# Swapping side chains in a minibinder against toxin CcdB

The target is toxin CcdB: MEQYFAYANEGNGKKAYPWLINMQHPVANVMKHVLVAPAVELSQLGGIRPPAKVCPVVEIAGKSCVVMMHMLSGISSKELGERVADLTNSSASLRDALDFLISGY

The starting minibinder is: MLKPSEIEEVAEILKNNGFSDKDIKVIKKLLRKPVVDEDILGYIWVEISKVMKSKVKSPVYSDKIPEALKKALKIYSEVVKKVKKVQANN

Here is the predicted structure of the unmutated complex.
Amino acid sequence: MEQYFAYANEGNGKKAYPWLINMQHPVANVMKHVLVAPAVELSQLGGIRPPAKVCPVVEIAGKSCVVMMHMLSGISSKELGERVADLTNSSASLRDALDFLISGY
Amino acid sequence: MLKPSEIEEVAEILKNNGFSDKDIKVIKKLLRKPVVDEDILGYIWVEISKVMKSKVKSPVYSDKIPEALKKALKIYSEVVKKVKKVQANN
Repeated sequence: MEQYFAYANEGNGKKAYPWLINMQHPVANVMKHVLVAPAVELSQLGGIRPPAKVCPVVEIAGKSCVVMMHMLSGISSKELGERVADLTNSSASLRDALDFLISGY
Repeated sequence: MLKPSEIEEVAEILKNNGFSDKDIKVIKKLLRKPVVDEDILGYIWVEISKVMKSKVKSPVYSDKIPEALKKALKIYSEVVKKVKKVQANN
């Protein structure tokens, strides 16, 4: 599993959160669980953006999606499906959101 | 800085959306900062999102969570609109 890539959600909530963003460094890929943040299409939120500092907007499969970093969770690696997007261009915003949640700035 | 009356207007928005006095007190603390900047707005979003998600008695990745998040975003948007209107007039 590649860090800062979007994967299909094959687990609970896949209708609401079709994409899971892997935040875990590949050195930890031997573990049964992966750290992911769910992504929701911006249109599903009525076009209202939460603050970008917490919830970055990224492009996945040609659609603007909001990454809910405050919903970061450890899940079974079996719940990750196919790799669908490379989000490394957004790695700074994704990491900054995580850092904000951990450090408060 | 928001005046006490302006903070109470935001508190009323939260109360009308089912926030408890305890949850409102947390958000009022954030509104008392000298400037409600993007960091403070981020903290306010996390608190509003937390309160609205806590009303869903389902797993974190439940299909019911997006409706709670849409409600949280609507509430957050009202709060931000009020805060920004106040700070623009000062």

All structures and binding changes described here are computational predictions, not experimental observations.

## P66F

P66F, in the binder's fourth helix, is predicted to strengthen binding greatly. Proline touches only target A16 and Y17. Phenylalanine keeps both, reaches target V40 and L45, and adds a backbone hydrogen bond to Y17. The larger ring probably covers a nonpolar patch that proline cannot span. This mutant becomes the incumbent, the design on which further swaps are made.

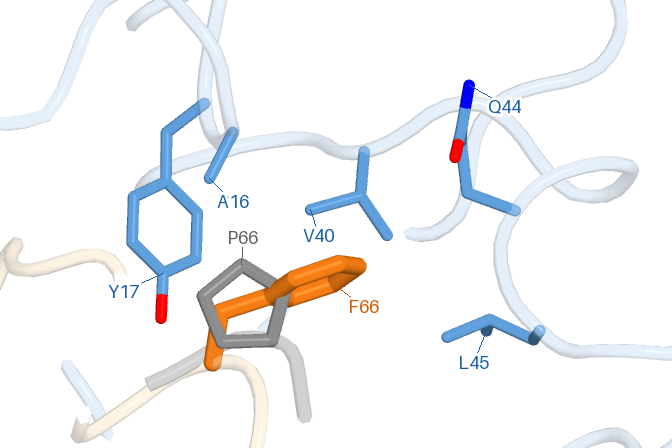
P66F, with the old side chain in gray, the new one in orange, and target A16, Y17, V40, Q44 and L45 in blue. Throughout, dashed lines are the polar contacts of just the one model drawn; the text goes by what most predictions agree on, which may be fewer bonds.

## F66V+K70S

With F66V+K70S, both in the fourth helix, predicted binding is sharply reduced. Valine gives up target V40 and L45 and the hydrogen bond to Y17, while serine grazes target Q44 and L45 much as lysine does. Losing the ring is the likelier cause, although the swaps are not tested separately. Neither is kept.

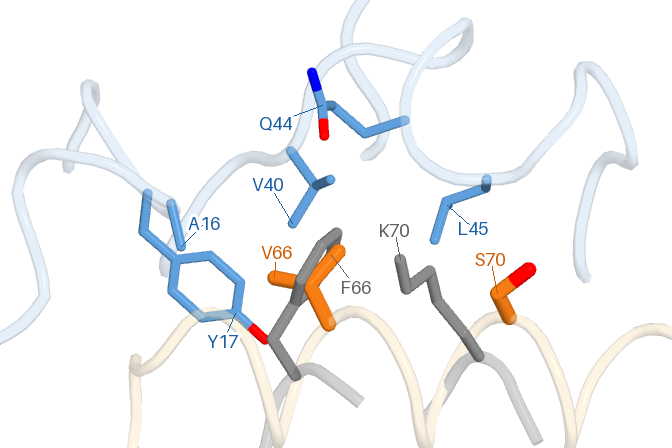
F66V+K70S beside target A16, Y17, V40, Q44 and L45.

## S77D

S77D leaves predicted binding essentially unchanged. Serine and aspartate both rest against target I48 from the fourth helix, and that hydrocarbon side chain offers the new charge no partner. The incumbent keeps S77.

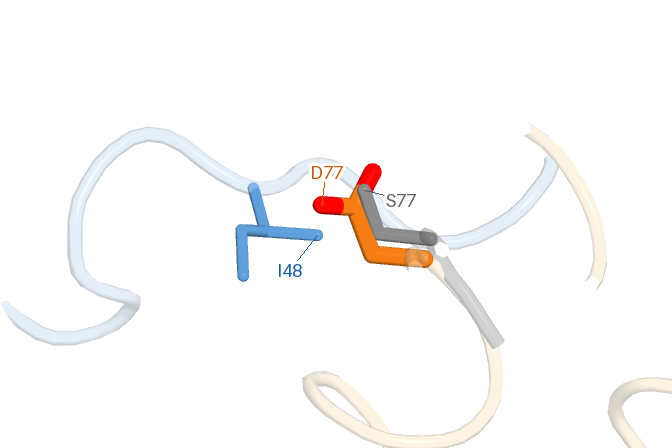
S77D next to target I48.

## L73A

L73A, also in the fourth helix, is expected to have little effect on affinity. Leucine contacts target L45, I48 and P50, whereas alanine reaches only I48. Neighbors may compensate, since binder F66 picks up target Q44 and binder Y76 picks up target P50. With no clear gain, L73 stays.

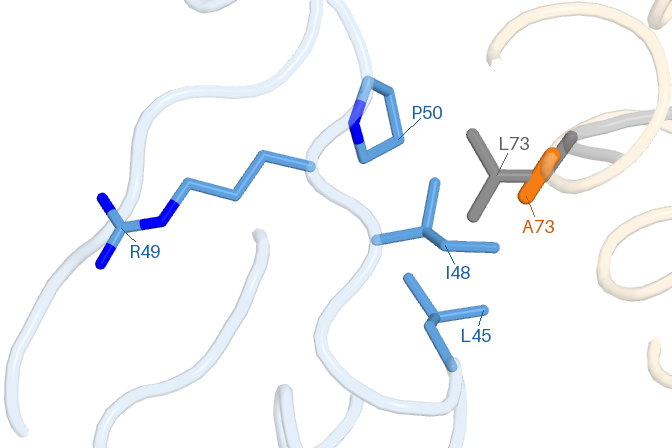
L73A among target L45, I48, R49 and P50.

## Y61F+I65E

Y61F+I65E performs about as well as the incumbent in silico. In a binder loop, Y61 hydrogen-bonds to the backbone of target G13, V36 and M71. Phenylalanine loses these bonds but adds packing against target V36 and S73. In the fourth helix, glutamate leans on target M71, which isoleucine only brushes. Gains and losses may cancel, and neither swap is carried forward.

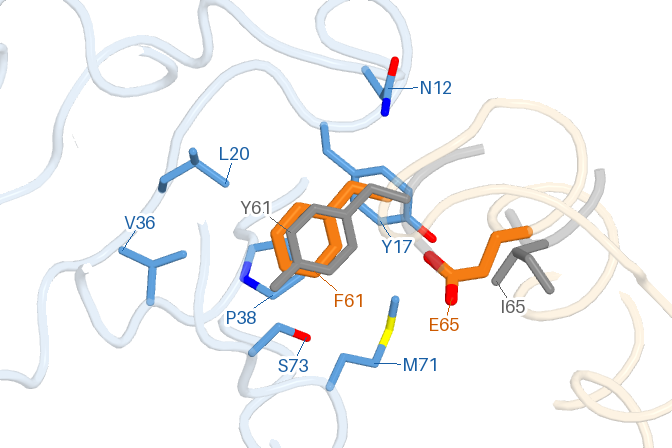
Y61F+I65E with target N12, Y17, L20, V36, P38, M71 and S73.

## W45F+Y76W

Predicted binding is improved by W45F+Y76W. In the binder's third helix, the smaller phenylalanine lets go of target C55 but retains P50, P51, V54 and H70. In the fourth, tryptophan covers target P50 as well as the P51 that tyrosine touches. Binder Y43 also gains a hydrogen bond to the backbone of target F100.

Aromatic faces stack well against proline, so the new pair may fit this target loop better, though neither swap can be credited alone. Both enter the incumbent.

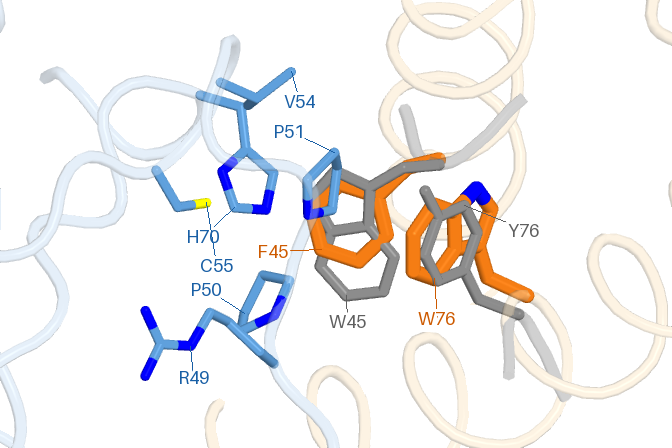
W45F+Y76W around target R49, P50, P51, V54, C55 and H70.

## D39P+L73Y

D39P+L73Y is expected to reduce affinity substantially. Proline removes the salt bridge from the binder's third helix to target K53 and scarcely reaches target F100. Tyrosine in the fourth helix trades target I48 for M68, while binder F45 loses target P50 and binder F66 loses target L45. The missing charge pair and crowding by the new ring could both contribute. The incumbent stands.

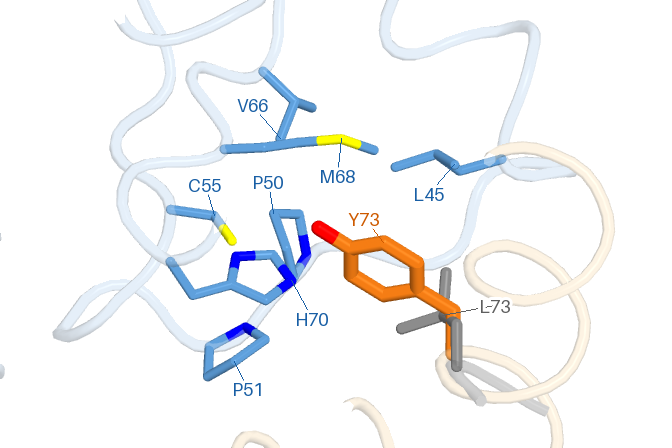
The L73Y swap amid target L45, P50, P51, C55, V66, M68 and H70.

## K70L+W76Y

The fourth-helix pair K70L+W76Y underperforms in silico. Leucine settles against target L45, but binder F66 loses its own contact with that residue. Returning to tyrosine keeps target P51 and gives up P50. This fits a preference for the broader ring over the two prolines, without isolating it. Both swaps are dropped.

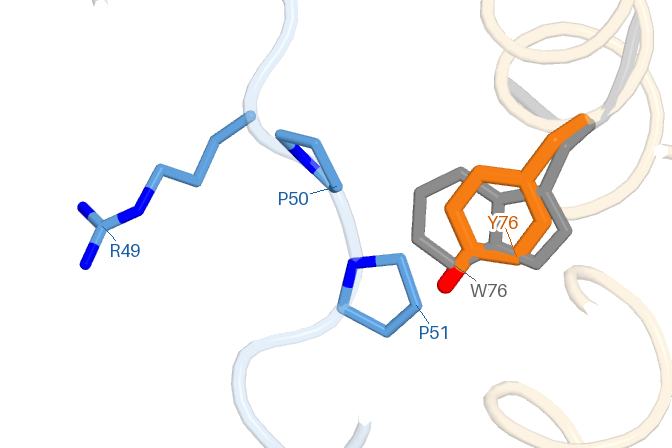
The W76Y swap beside target R49, P50 and P51.

## D63L

D63L is predicted to weaken binding severely. D63, early in the binder's fourth helix, only skims target G13, K15 and A16, and the mutant cannot be placed reliably on the target, so contacts do not explain the loss. Aspartate often stabilizes the start of a helix, which is one possible role here. D63 is retained.

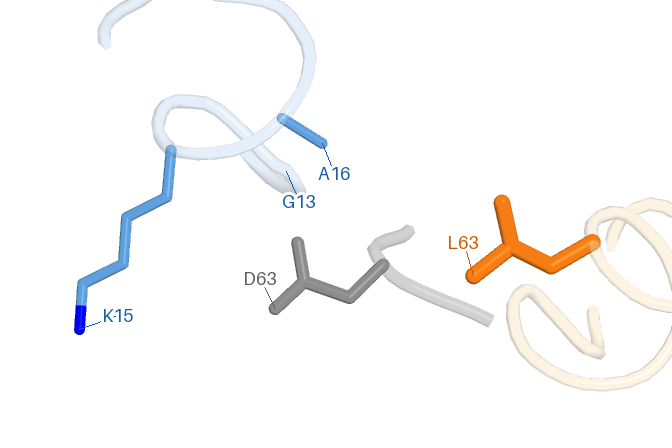
D63L laid onto the incumbent's pose, near target G13, K15 and A16.

## F66I

F66I reduces predicted binding. Isoleucine still touches target A16 and Y17, but the contacts with V40 and L45 and the backbone hydrogen bond to Y17 disappear, as they do with valine. This single swap suggests that hydrophobicity is not enough and that the site favors phenylalanine's reach and flat shape. F66 stays.

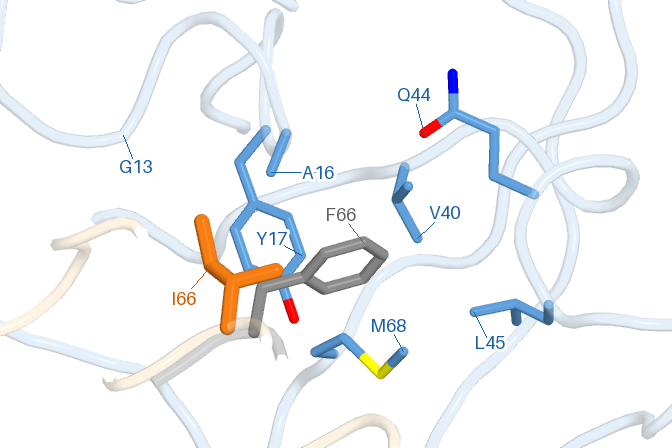
F66I with target G13, A16, Y17, V40, Q44, L45 and M68.

## K33F

K33F, in a binder loop, underperforms by a wide margin in silico. Lysine has no lasting contact with the target, whereas phenylalanine finds target I48. The binder shifts, however: its Y43 loses the hydrogen bond to target G104, and its F66 leaves target V40. The new hydrophobic contact may pull the binder out of a better arrangement, and the swap is discarded.

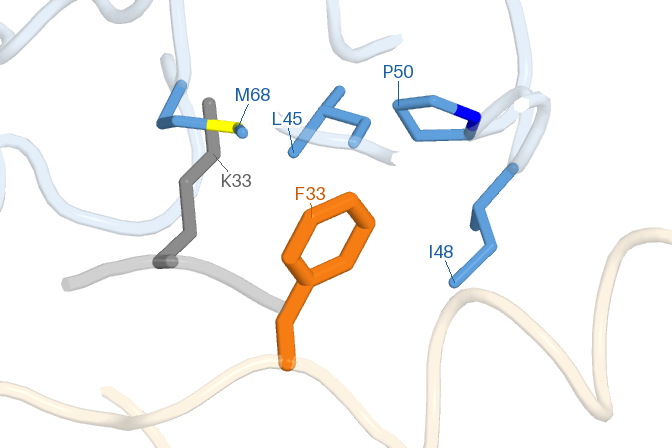
K33F with the old binder laid onto the new pose, near target L45, I48, P50 and M68.

## G42W

Predicted binding falls steeply with G42W in the third helix. Glycine lies at the edge of contact with target P51, V54 and F100. Tryptophan packs against all of these, plus H70 and L101, yet binder F45 and V46 both lose target V54, and binder Y43 loses its hydrogen bond to target F100. The bulky ring probably wedges apart closely fitting surfaces. G42 remains.

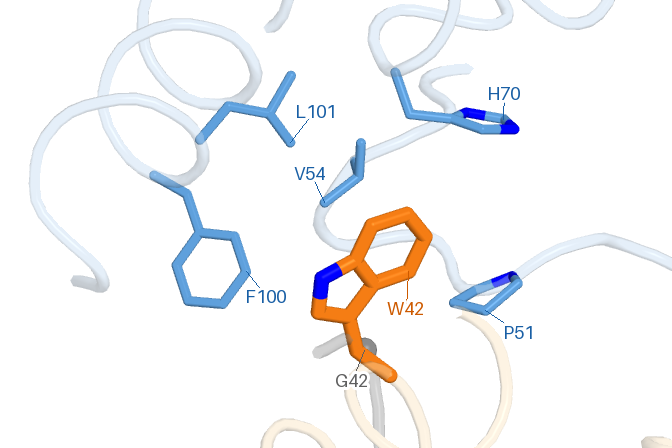
G42W facing target P51, V54, H70, F100 and L101.

## D39T+L69F

D39T+L69F is expected to reduce affinity. Threonine cannot keep the salt bridge to target K53. In the fourth helix, phenylalanine exchanges leucine's contact with target M71 for L45, M68 and H70, while binder S49 loses its hydrogen bond to that histidine. Either swap could be responsible, and neither is adopted.

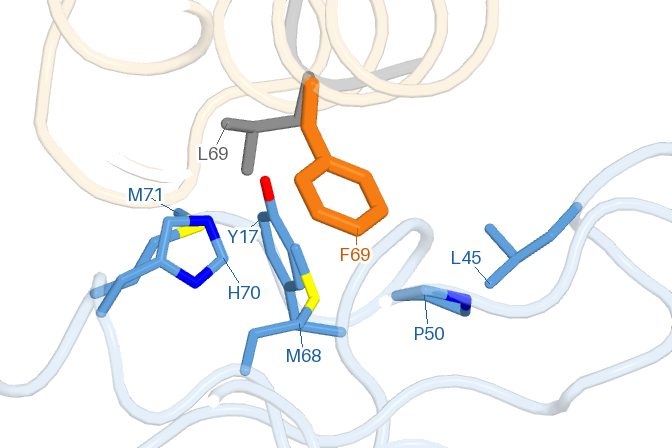
The L69F swap among target Y17, L45, P50, M68, H70 and M71.

## D63M

With D63M, predicted binding is greatly reduced. As with leucine, no reliable bound arrangement emerges, and aspartate's faint contacts with target G13, K15 and A16 offer little explanation. Two differently shaped nonpolar replacements fare alike, suggesting that aspartate's charge or its support of the helix matters. The incumbent keeps D63.

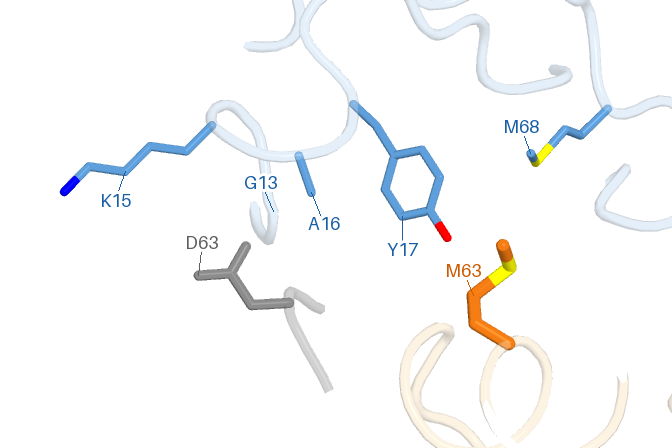
D63M laid onto the incumbent's pose, near target G13, K15, A16, Y17 and M68.

## K70M

K70M makes no appreciable difference to predicted binding. Lysine hardly reaches target Q44 and L45. Methionine packs against L45, but binder F66 loses that contact, as it does in the mutant containing K70L. The two binder positions may compete for the same surface, so little is gained. K70 stays.

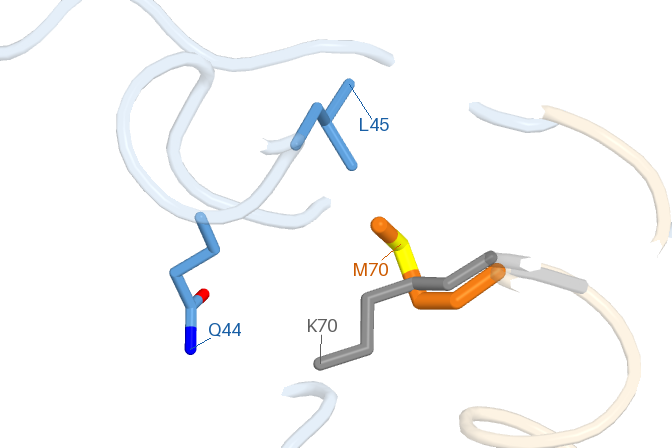
K70M beside target Q44 and L45.

## Y43M

Predicted binding is about the same after Y43M in the third helix. Methionine preserves packing on target F100 and G104, while giving up target Y105 and tyrosine's hydrogen bonds to the target backbone. Those bonds may be dispensable, or a new one from binder Y61 to the backbone of target S73 may compensate. Y43 is kept.

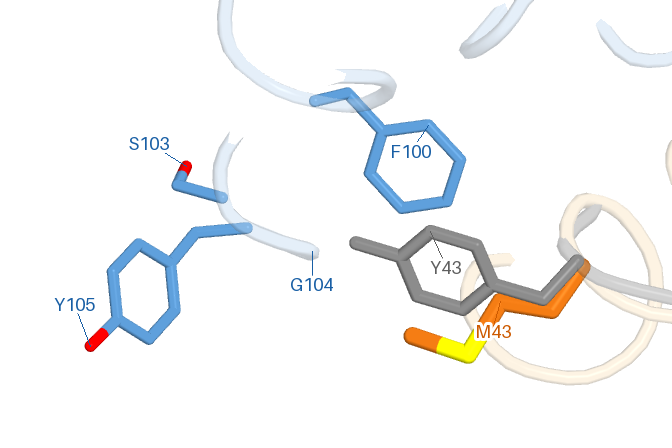
Y43M against target F100, S103, G104 and Y105.

## I65D

I65D is expected to enhance affinity. Both side chains only graze target Y17 and M71, so direct contacts do not explain the gain. Binder L69 picks up target Y17 and M68, while the third helix loses contacts with target P50, H70 and M71. Aspartate may suit this spot near the start of the fourth helix; glutamate shows no gain here, but is tried only alongside Y61F. I65D joins the incumbent.

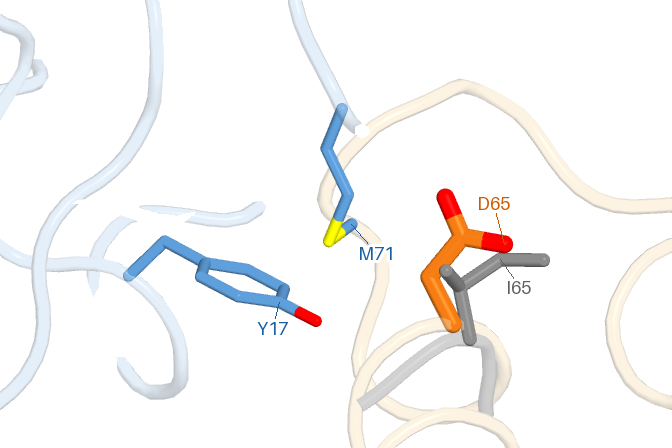
I65D near target Y17 and M71.

## D39Y+F66Y

D39Y+F66Y is predicted to weaken binding. Binder Y39 replaces the salt bridge to target K53 with a hydrogen bond and touches target Y105, which binder L30 loses. Binder Y66 keeps target A16 and Y17 but lacks the L45 contact and the backbone hydrogen bond. The lost charge or an awkwardly placed hydroxyl could account for the result. The incumbent holds.

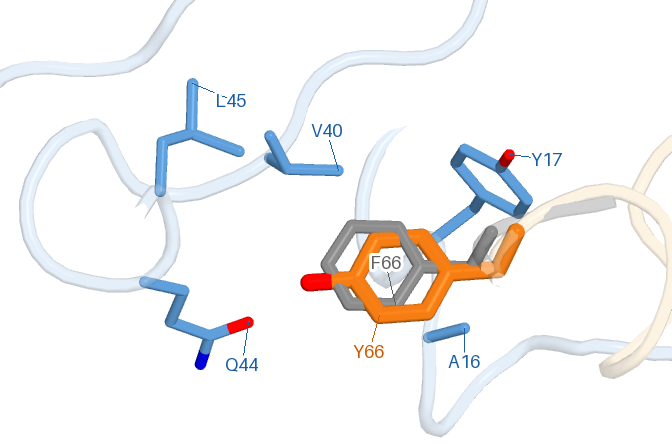
The F66Y swap with target A16, Y17, V40, Q44 and L45.

## What CcdB wants from a binder

The best design carries W45F+I65D+P66F+Y76W and far outperforms the starting design in silico, with a confidently modelled interface.

Its sequence is: MLKPSEIEEVAEILKNNGFSDKDIKVIKKLLRKPVVDEDILGYIFVEISKVMKSKVKSPVYSDKDFEALKKALKIWSEVVKKVKKVQANN

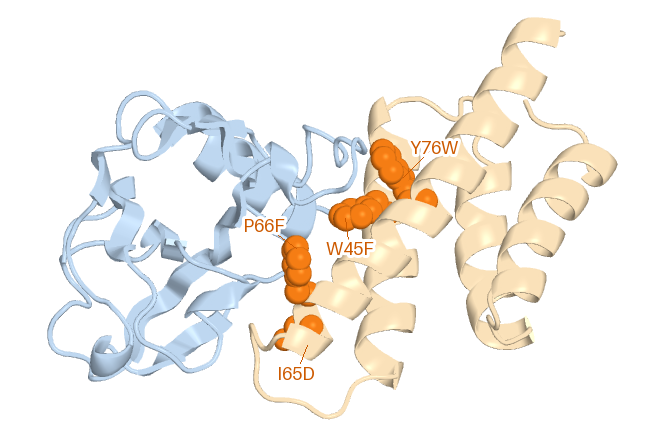
The whole complex, with the target in pale blue, the binder in pale orange, and the W45F, I65D, P66F and Y76W side chains as orange spheres.

The predictions favor aromatic rings sized to the target's nonpolar patches. The clearest case is phenylalanine at binder position 66, spanning target A16, Y17 and L45. Binder F45 and W76 are favored as a pair around target P50, P51 and V54. Binder L69 and L73 add packing nearby, although alanine is tolerated at 73.

Binder Y43 and Y61 combine packing with hydrogen bonds to the target backbone, but mutants that keep only their packing fare similarly. Aspartate is favored at binder positions 63 and 65 despite minimal contact. It is probably preferred at 39 too, opposite target K53, though every replacement there comes with a second swap.

On the binder, the predictions argue against branched aliphatic residues at 66, nonpolar residues at 63, a bulky ring in place of G42, and phenylalanine at loop position 33. An added contact appears most useful when the rest of the interface can accommodate it.